Shaping a nanobody against a DUF2190 family protein

The target is a DUF2190 family protein: MAKNYVEDGNVLTLIAPAGGVKSGVPAVIGDLVVVPLVDAAEGEPFAGKTGGVWSLPAAAGLTQGAKCSVLNGELVAAATADSVAFGKITEPTVDGFASAMLIQQ

The starting binder is a nanobody: DVQLVESGGGLVQPGGSLRLSCAASGFTSGLGYMGWFRQAPGKEREFIGSISLSIGTPFYAVSEKGRFTISRDNSKNTLYLQMNSLRPEDTAVYYCAAISIDSSRRKWDYWGQGTLVTVSS

Structure prediction before any mutation:
Amino acid sequence: MAKNYVEDGNVLTLIAPAGGVKSGVPAVIGDLVVVPLVDAAEGEPFAGKTGGVWSLPAAAGLTQGAKCSVLNGELVAAATADSVAFGKITEPTVDGFASAMLIQQ
Amino acid sequence: DVQLVESGGGLVQPGGSLRLSCAASGFTSGLGYMGWFRQAPGKEREFIGSISLSIGTPFYAVSEKGRFTISRDNSKNTLYLQMNSLRPEDTAVYYCAAISIDSSRRKWDYWGQGTLVTVSS
Repeated sequence: MAKNYVEDGNVLTLIAPAGGVKSGVPAVIGDLVVVPLVDAAEGEPFAGKTGGVWSLPAAAGLTQGAKCSVLNGELVAAATADSVAFGKITEPTVDGFASAMLIQQ
Repeated sequence: DVQLVESGGGLVQPGGSLRLSCAASGFTSGLGYMGWFRQAPGKEREFIGSISLSIGTPFYAVSEKGRFTISRDNSKNTLYLQMNSLRPEDTAVYYCAAISIDSSRRKWDYWGQGTLVTVSS
């Protein structure tokens, strides 16, 4: 049996980047995209989810199964300028919110 | 619970401006987002935009680009909608709404009674 197991990796302890992080608001840590479970100031440790389905502010017209990105805390169409890939839409945009599954690239 | 009360509606000429206010009271520390909707006579309710209470970033429906600005007064639990270059088709009842921070779904849980905006010569 492997002896180098550390953890499941579905929640990571990470260091908050410049500007800090807010609970429930996607954050980018290098190439990781996570959803913080708590608020944290820059340089403080925080727990971040690496997956799961999240309800977030969203651009109109996002449809179930489509790829999506995140820009300034909003789910947007994939390849939107300056956005970071987030995952895939699970529930379409209704009243300014959609649900998306977070998928690491 | 939370109560939301809109004000600032009224009659305005085309090309004019109005600023709507929404005062939030009650257990307002439990709110995650606030936002604006409108409903014109005979039409479905339309999402205008929202603001995250945690990061302060506004989010707008595409159709309202550049004419409407959402802001808040951090010290007073007041949401604003600044509407510029108003047109007759902006005539509607405008509603303030809010989502609880604990809401696991995208449900607008709290609603105001609305304020009427009429844009007419």

Numbering runs sequentially along each chain, with no antibody scheme. All structures and binding outcomes here are computed rather than measured.

The site combines strands and loops. Target strand residue F97 meets binder Y33 in CDR1 and I99, R106 and W108 in CDR3, while target P57 touches binder Y33 and F59. The target loop at D95 faces binder W108 and framework residues F37, R45 and F47. Each mutant is compared with the working design, the best so far, and its substitutions are dropped unless stated otherwise.

The mutant Y33->F/T57->S scores far below the starting design. Binder Y33 lies against target P57 and F97, and binder T57 grazes target N72. The mutant cannot be placed reliably, so a role for the tyrosine hydroxyl is only a guess.

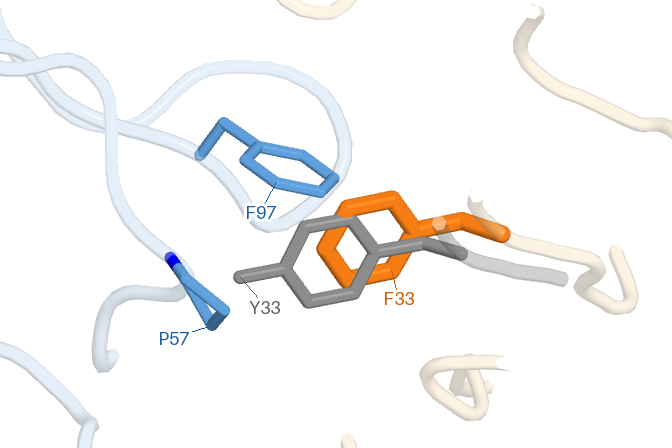
Binder Y33->F beside target P57 and F97, with the old side chain gray, the new one orange and target residues blue. Dashes in these pictures mark polar contacts in a single prediction; the discussion ignores those that don't recur across predictions.

I55->W/R106->D is a much poorer predicted binder. Binder I55, in CDR2, rests on target K22 and V25, and binder R106 on target F97. No dependable model emerges, but the bulky indole or the reversed charge may fit badly.

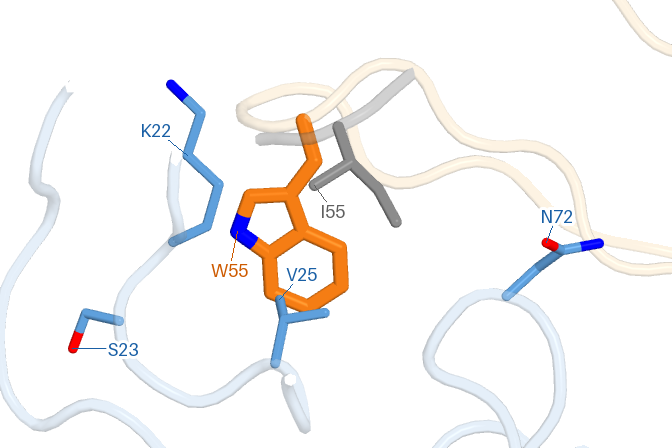
Binder I55->W near target K22, V25 and N72.

With Y33->R/F59->T, the modelled interface deteriorates sharply. Both binder rings that cover target P57 are removed. The new arrangement is uncertain, though proline often stacks well on aromatic faces, which neither replacement offers.

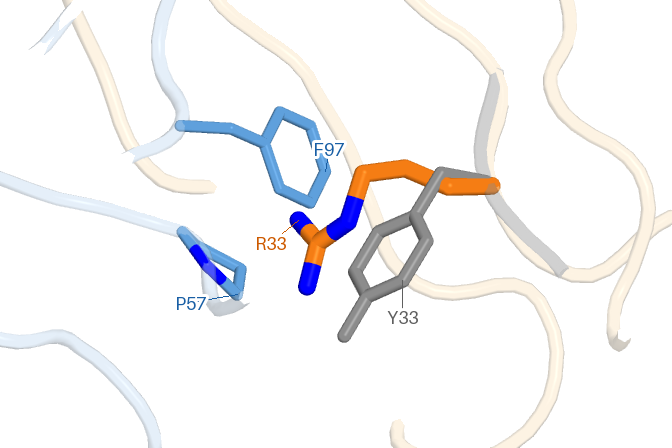
Binder Y33->R overlaid on the earlier pose, with target P57 and F97.

R106->Q/W108->Y is predicted to destabilize the complex. Binder Q106 still reaches target F97 and also meets S55. Binder Y108 lies against target D95 and F97 but lacks tryptophan's hydrogen bond to the D95 backbone, a plausible cost. CDR2 also loses contact with target K22, G73 and E74, as binder F59 picks up target G96 and F97.

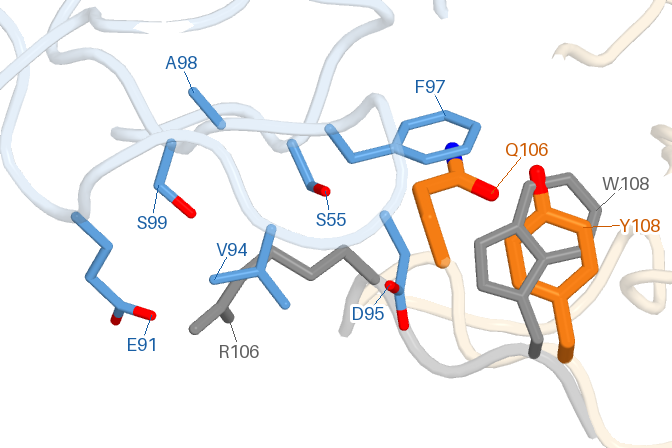
Binder R106->Q/W108->Y with target S55, D95 and F97.

S52->L/S103->N scores above the starting sequence and becomes the working design. Neither serine has a lasting target contact, nor does the new asparagine. Binder L52, in CDR2, just brushes target V25, which binder I55 now releases. These contacts do not explain the gain.

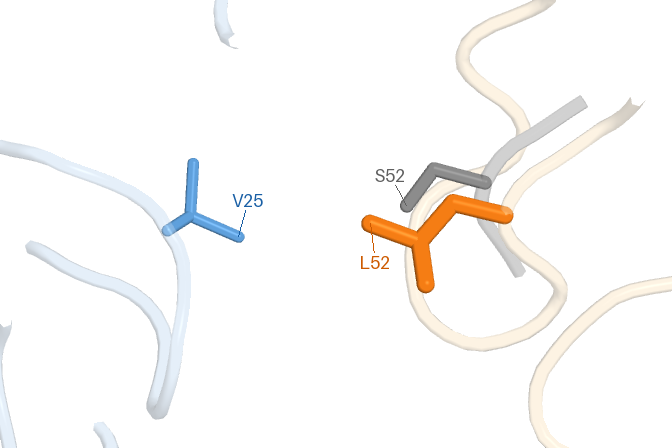
Binder S52->L next to target V25.

Y33->D/R106->T is predicted to destabilize the complex severely. In the working design, binder Y33 covers target P57 and F97, and binder R106 lies along target S55 and F97. The mutant's placement is unresolved, but burying a carboxylate against the two nonpolar rings would probably be costly.

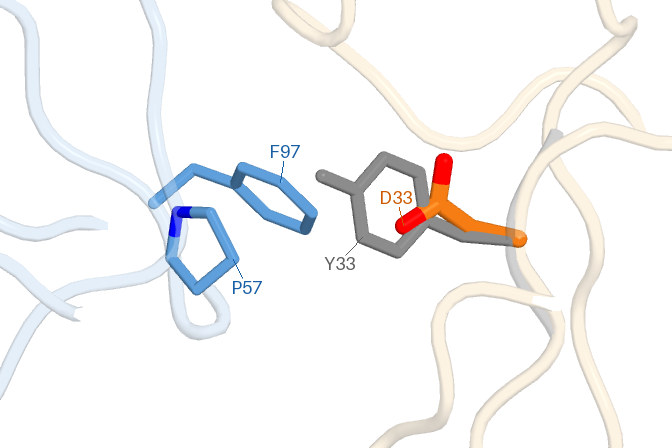
Binder Y33->D overlaid on the earlier pose, with target P57 and F97.

F59->H/R105->H scores far below the working design. Binder H59 retains phenylalanine's contacts with target P57 and E74. In CDR3, R105 forms a salt bridge with target E91 and a backbone hydrogen bond to target S55, whereas H105 only skims S55. Histidine is shorter and mostly neutral, so it may be unable to replace that ion pair.

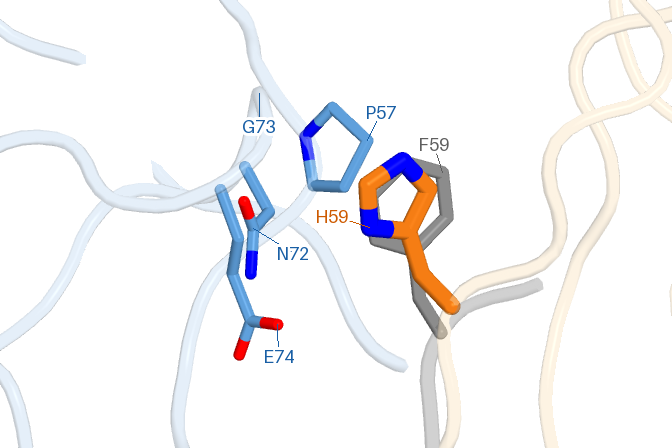
Binder F59->H among target P57, N72, G73 and E74.

Under F59->M/R105->L, the modelled interface deteriorates greatly. The binder gives up both the ring against target P57 and the charge facing target E91. Either loss could matter, and there is no trustworthy structure to help separate them.

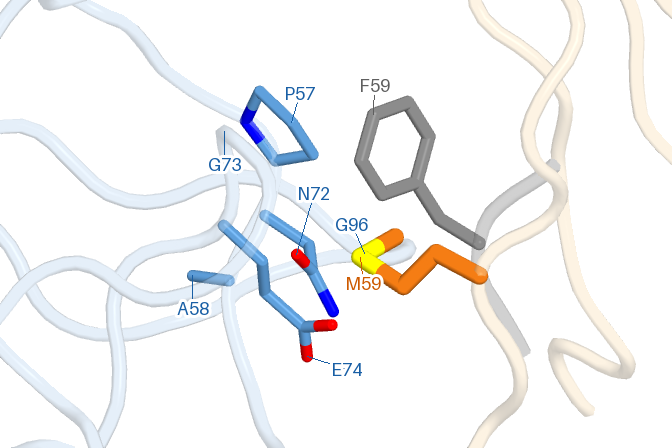
Binder F59->M near target P57, G73 and E74.

T28->V/S104->R scores about level with the working design, which stays unchanged. Binder position 28, in CDR1, makes no persistent contact in either form, and position 104 only grazes target S55 as serine or arginine. Both seem peripheral.

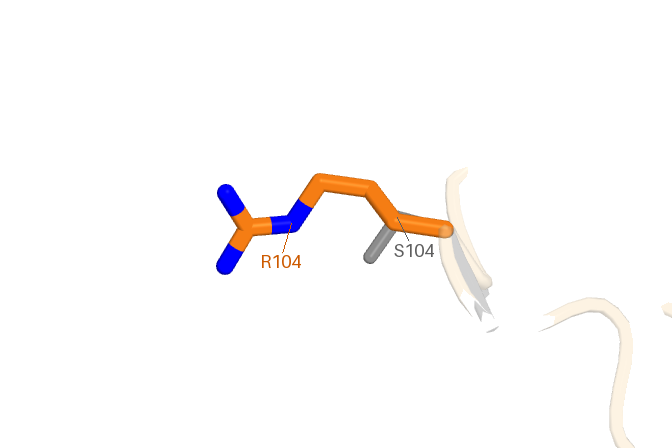
Binder S104->R, with no target residue close enough to draw.

F59->Y/R106->V makes a far poorer predicted binder. Binder Y59 keeps target P57 and E74, adds G73 and hydrogen bonds to the N72 backbone. Binder V106 touches target S55 and F97 as arginine does, but neighboring R105 loses its backbone hydrogen bond to target S55. Valine branches close to the main chain and may disturb that pairing.

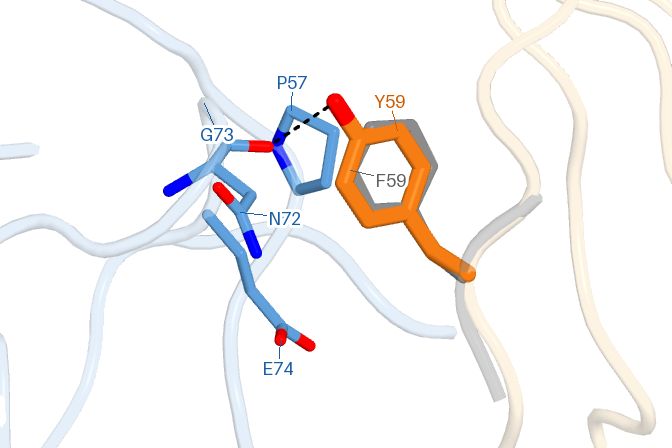
Binder F59->Y among target P57, N72, G73 and E74.

With M34->E/R106->N, the modelled interface improves, and both substitutions are carried forward. Where arginine simply leans on target S55, binder N106 hydrogen bonds to both its backbone and its side chain while staying against target F97. A short amide seems well matched to this strand. Binder position 34 has no regular target contact before or after, though its contribution cannot be separated.

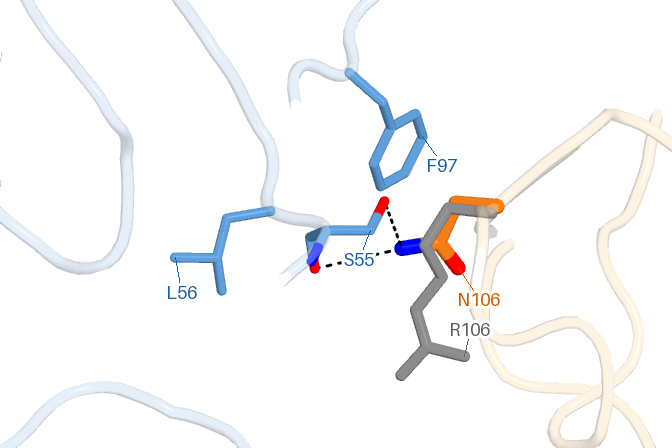
Binder R106->N beside target S55, L56 and F97.

G32->S/T57->Q is predicted to stabilize the complex, and the pair joins the working design. Binder T57 has no lasting contact at this stage, but Q57 hydrogen bonds to the backbone of target N72. Glutamine's longer reach may account for the gain. Binder position 32 stays off the target, although serine could affect the shape of CDR1.

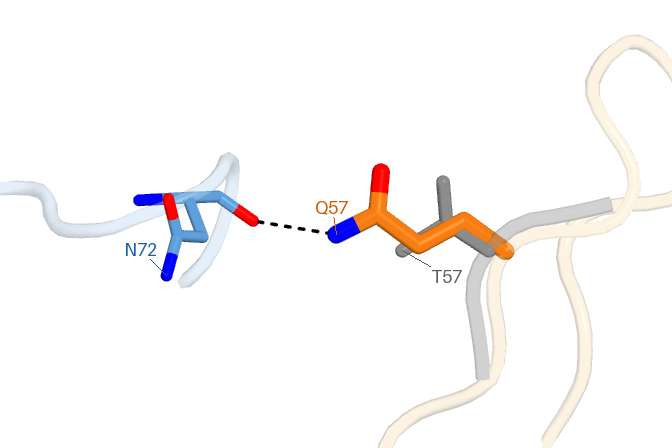
Binder T57->Q next to target N72.

I55->R/R105->L scores far below this working design. Binder L105 preserves the backbone hydrogen bond to target S55 but loses the salt bridge to E91. Binder R55 adds contact with target V25, yet brings a positive charge to target K22, where isoleucine is neutral. Both changes may worsen the electrostatics.

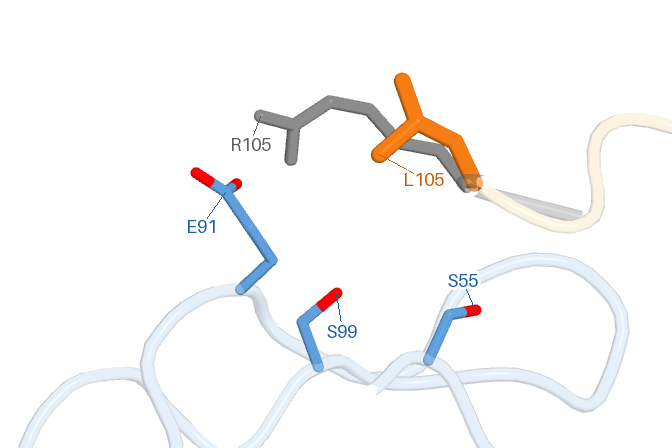
Binder R105->L with target S55, E91 and S99.

R105->H/N106->L is a poorer predicted binder. Binder H105 loses the salt bridge to target E91 and the backbone bond to target S55. Binder L106 spreads over target S55, L56 and F97 without asparagine's hydrogen bonds. Extra nonpolar contact apparently fails to repay the polar losses.

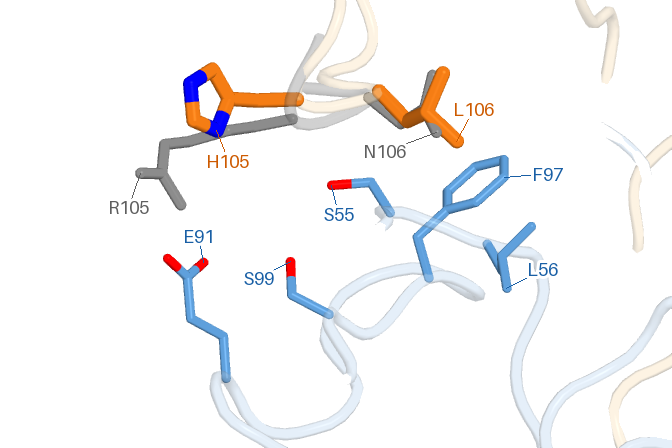
Binder R105->H/N106->L with target S55, L56, E91 and F97.

For F59->Y/W108->H, the modelled interface deteriorates severely. Binder F59 sits on target P57 and E74, while binder W108 touches target F97 and D95 and bonds to the D95 backbone. The new contacts are uncertain, but histidine may be too small to do both of tryptophan's jobs.

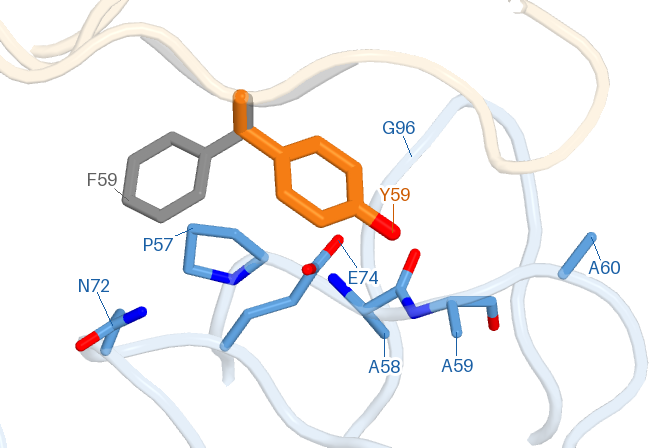
Binder F59->Y overlaid on the earlier pose, near target P57, N72 and E74.

L52->E/N106->T is predicted to destabilize the complex greatly. Binder E52 loses leucine's light touch on target V25. Binder T106 still meets target F97 and hydrogen bonds to S55, but no longer to its backbone. The missing bond, or a new charge near a nonpolar patch, could be responsible.

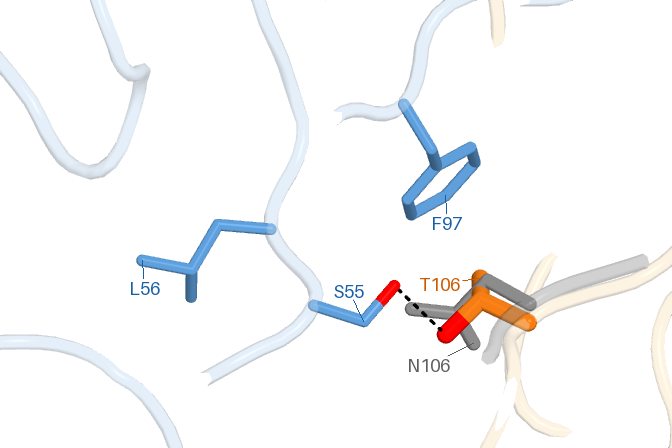
Binder N106->T beside target S55, L56 and F97.

Y33->F/I99->Y scores far below the working design. Binder Y33 and I99 both press against target F97, with Y33 also touching target P57. No reliable arrangement is found for the mutant. Tyrosine may crowd position 99, and the lost hydroxyl at 33 is again a suspect.

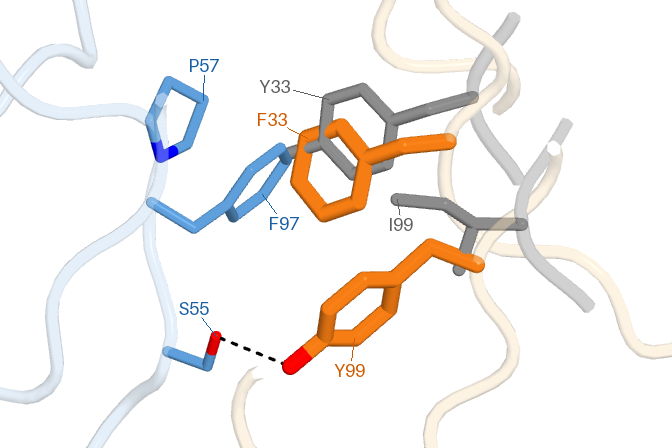
Binder Y33->F/I99->Y near target S55, P57 and F97.

The best design overall carries G32->S/M34->E/S52->L/T57->Q/S103->N/R106->N and is a far better predicted binder than the start, with a confidently modelled interface: DVQLVESGGGLVQPGGSLRLSCAASGFTSGLSYEGWFRQAPGKEREFIGSILLSIGQPFYAVSEKGRFTISRDNSKNTLYLQMNSLRPEDTAVYYCAAISIDNSRNKWDYWGQGTLVTVSS

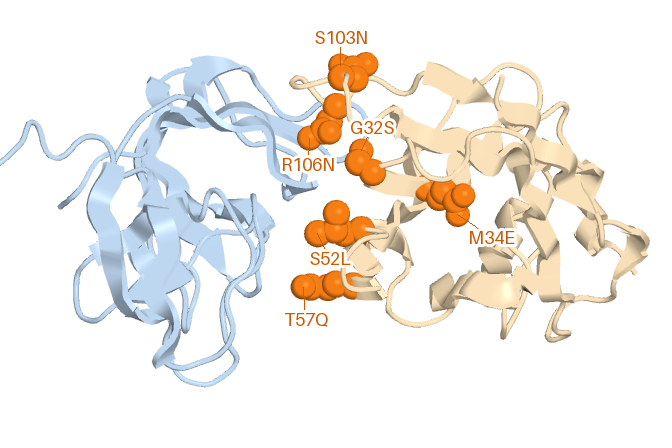
The whole final complex, with the target pale blue, the binder pale orange and side chains that differ from the start as orange spheres.

The predictions favor a binder that covers target P57 and F97 with aromatic and aliphatic side chains, here Y33, F59 and I99. Binder W108 joins this patch and hydrogen bonds to the backbone of target D95, whose loop rests on framework F37 and F47. Around that core, they favor polar groups of suitable length: arginine at binder 105 for target E91, asparagine at 106 for target S55, and glutamine at 57 for the backbone of target N72.

They disfavor mutants that replace the rings at binder 33, 59 or 108, even conservatively, remove the charge at 105, enlarge 55 or 99, or give up the amide at 106. Because the substitutions come in pairs, each preference for a single position remains an inference.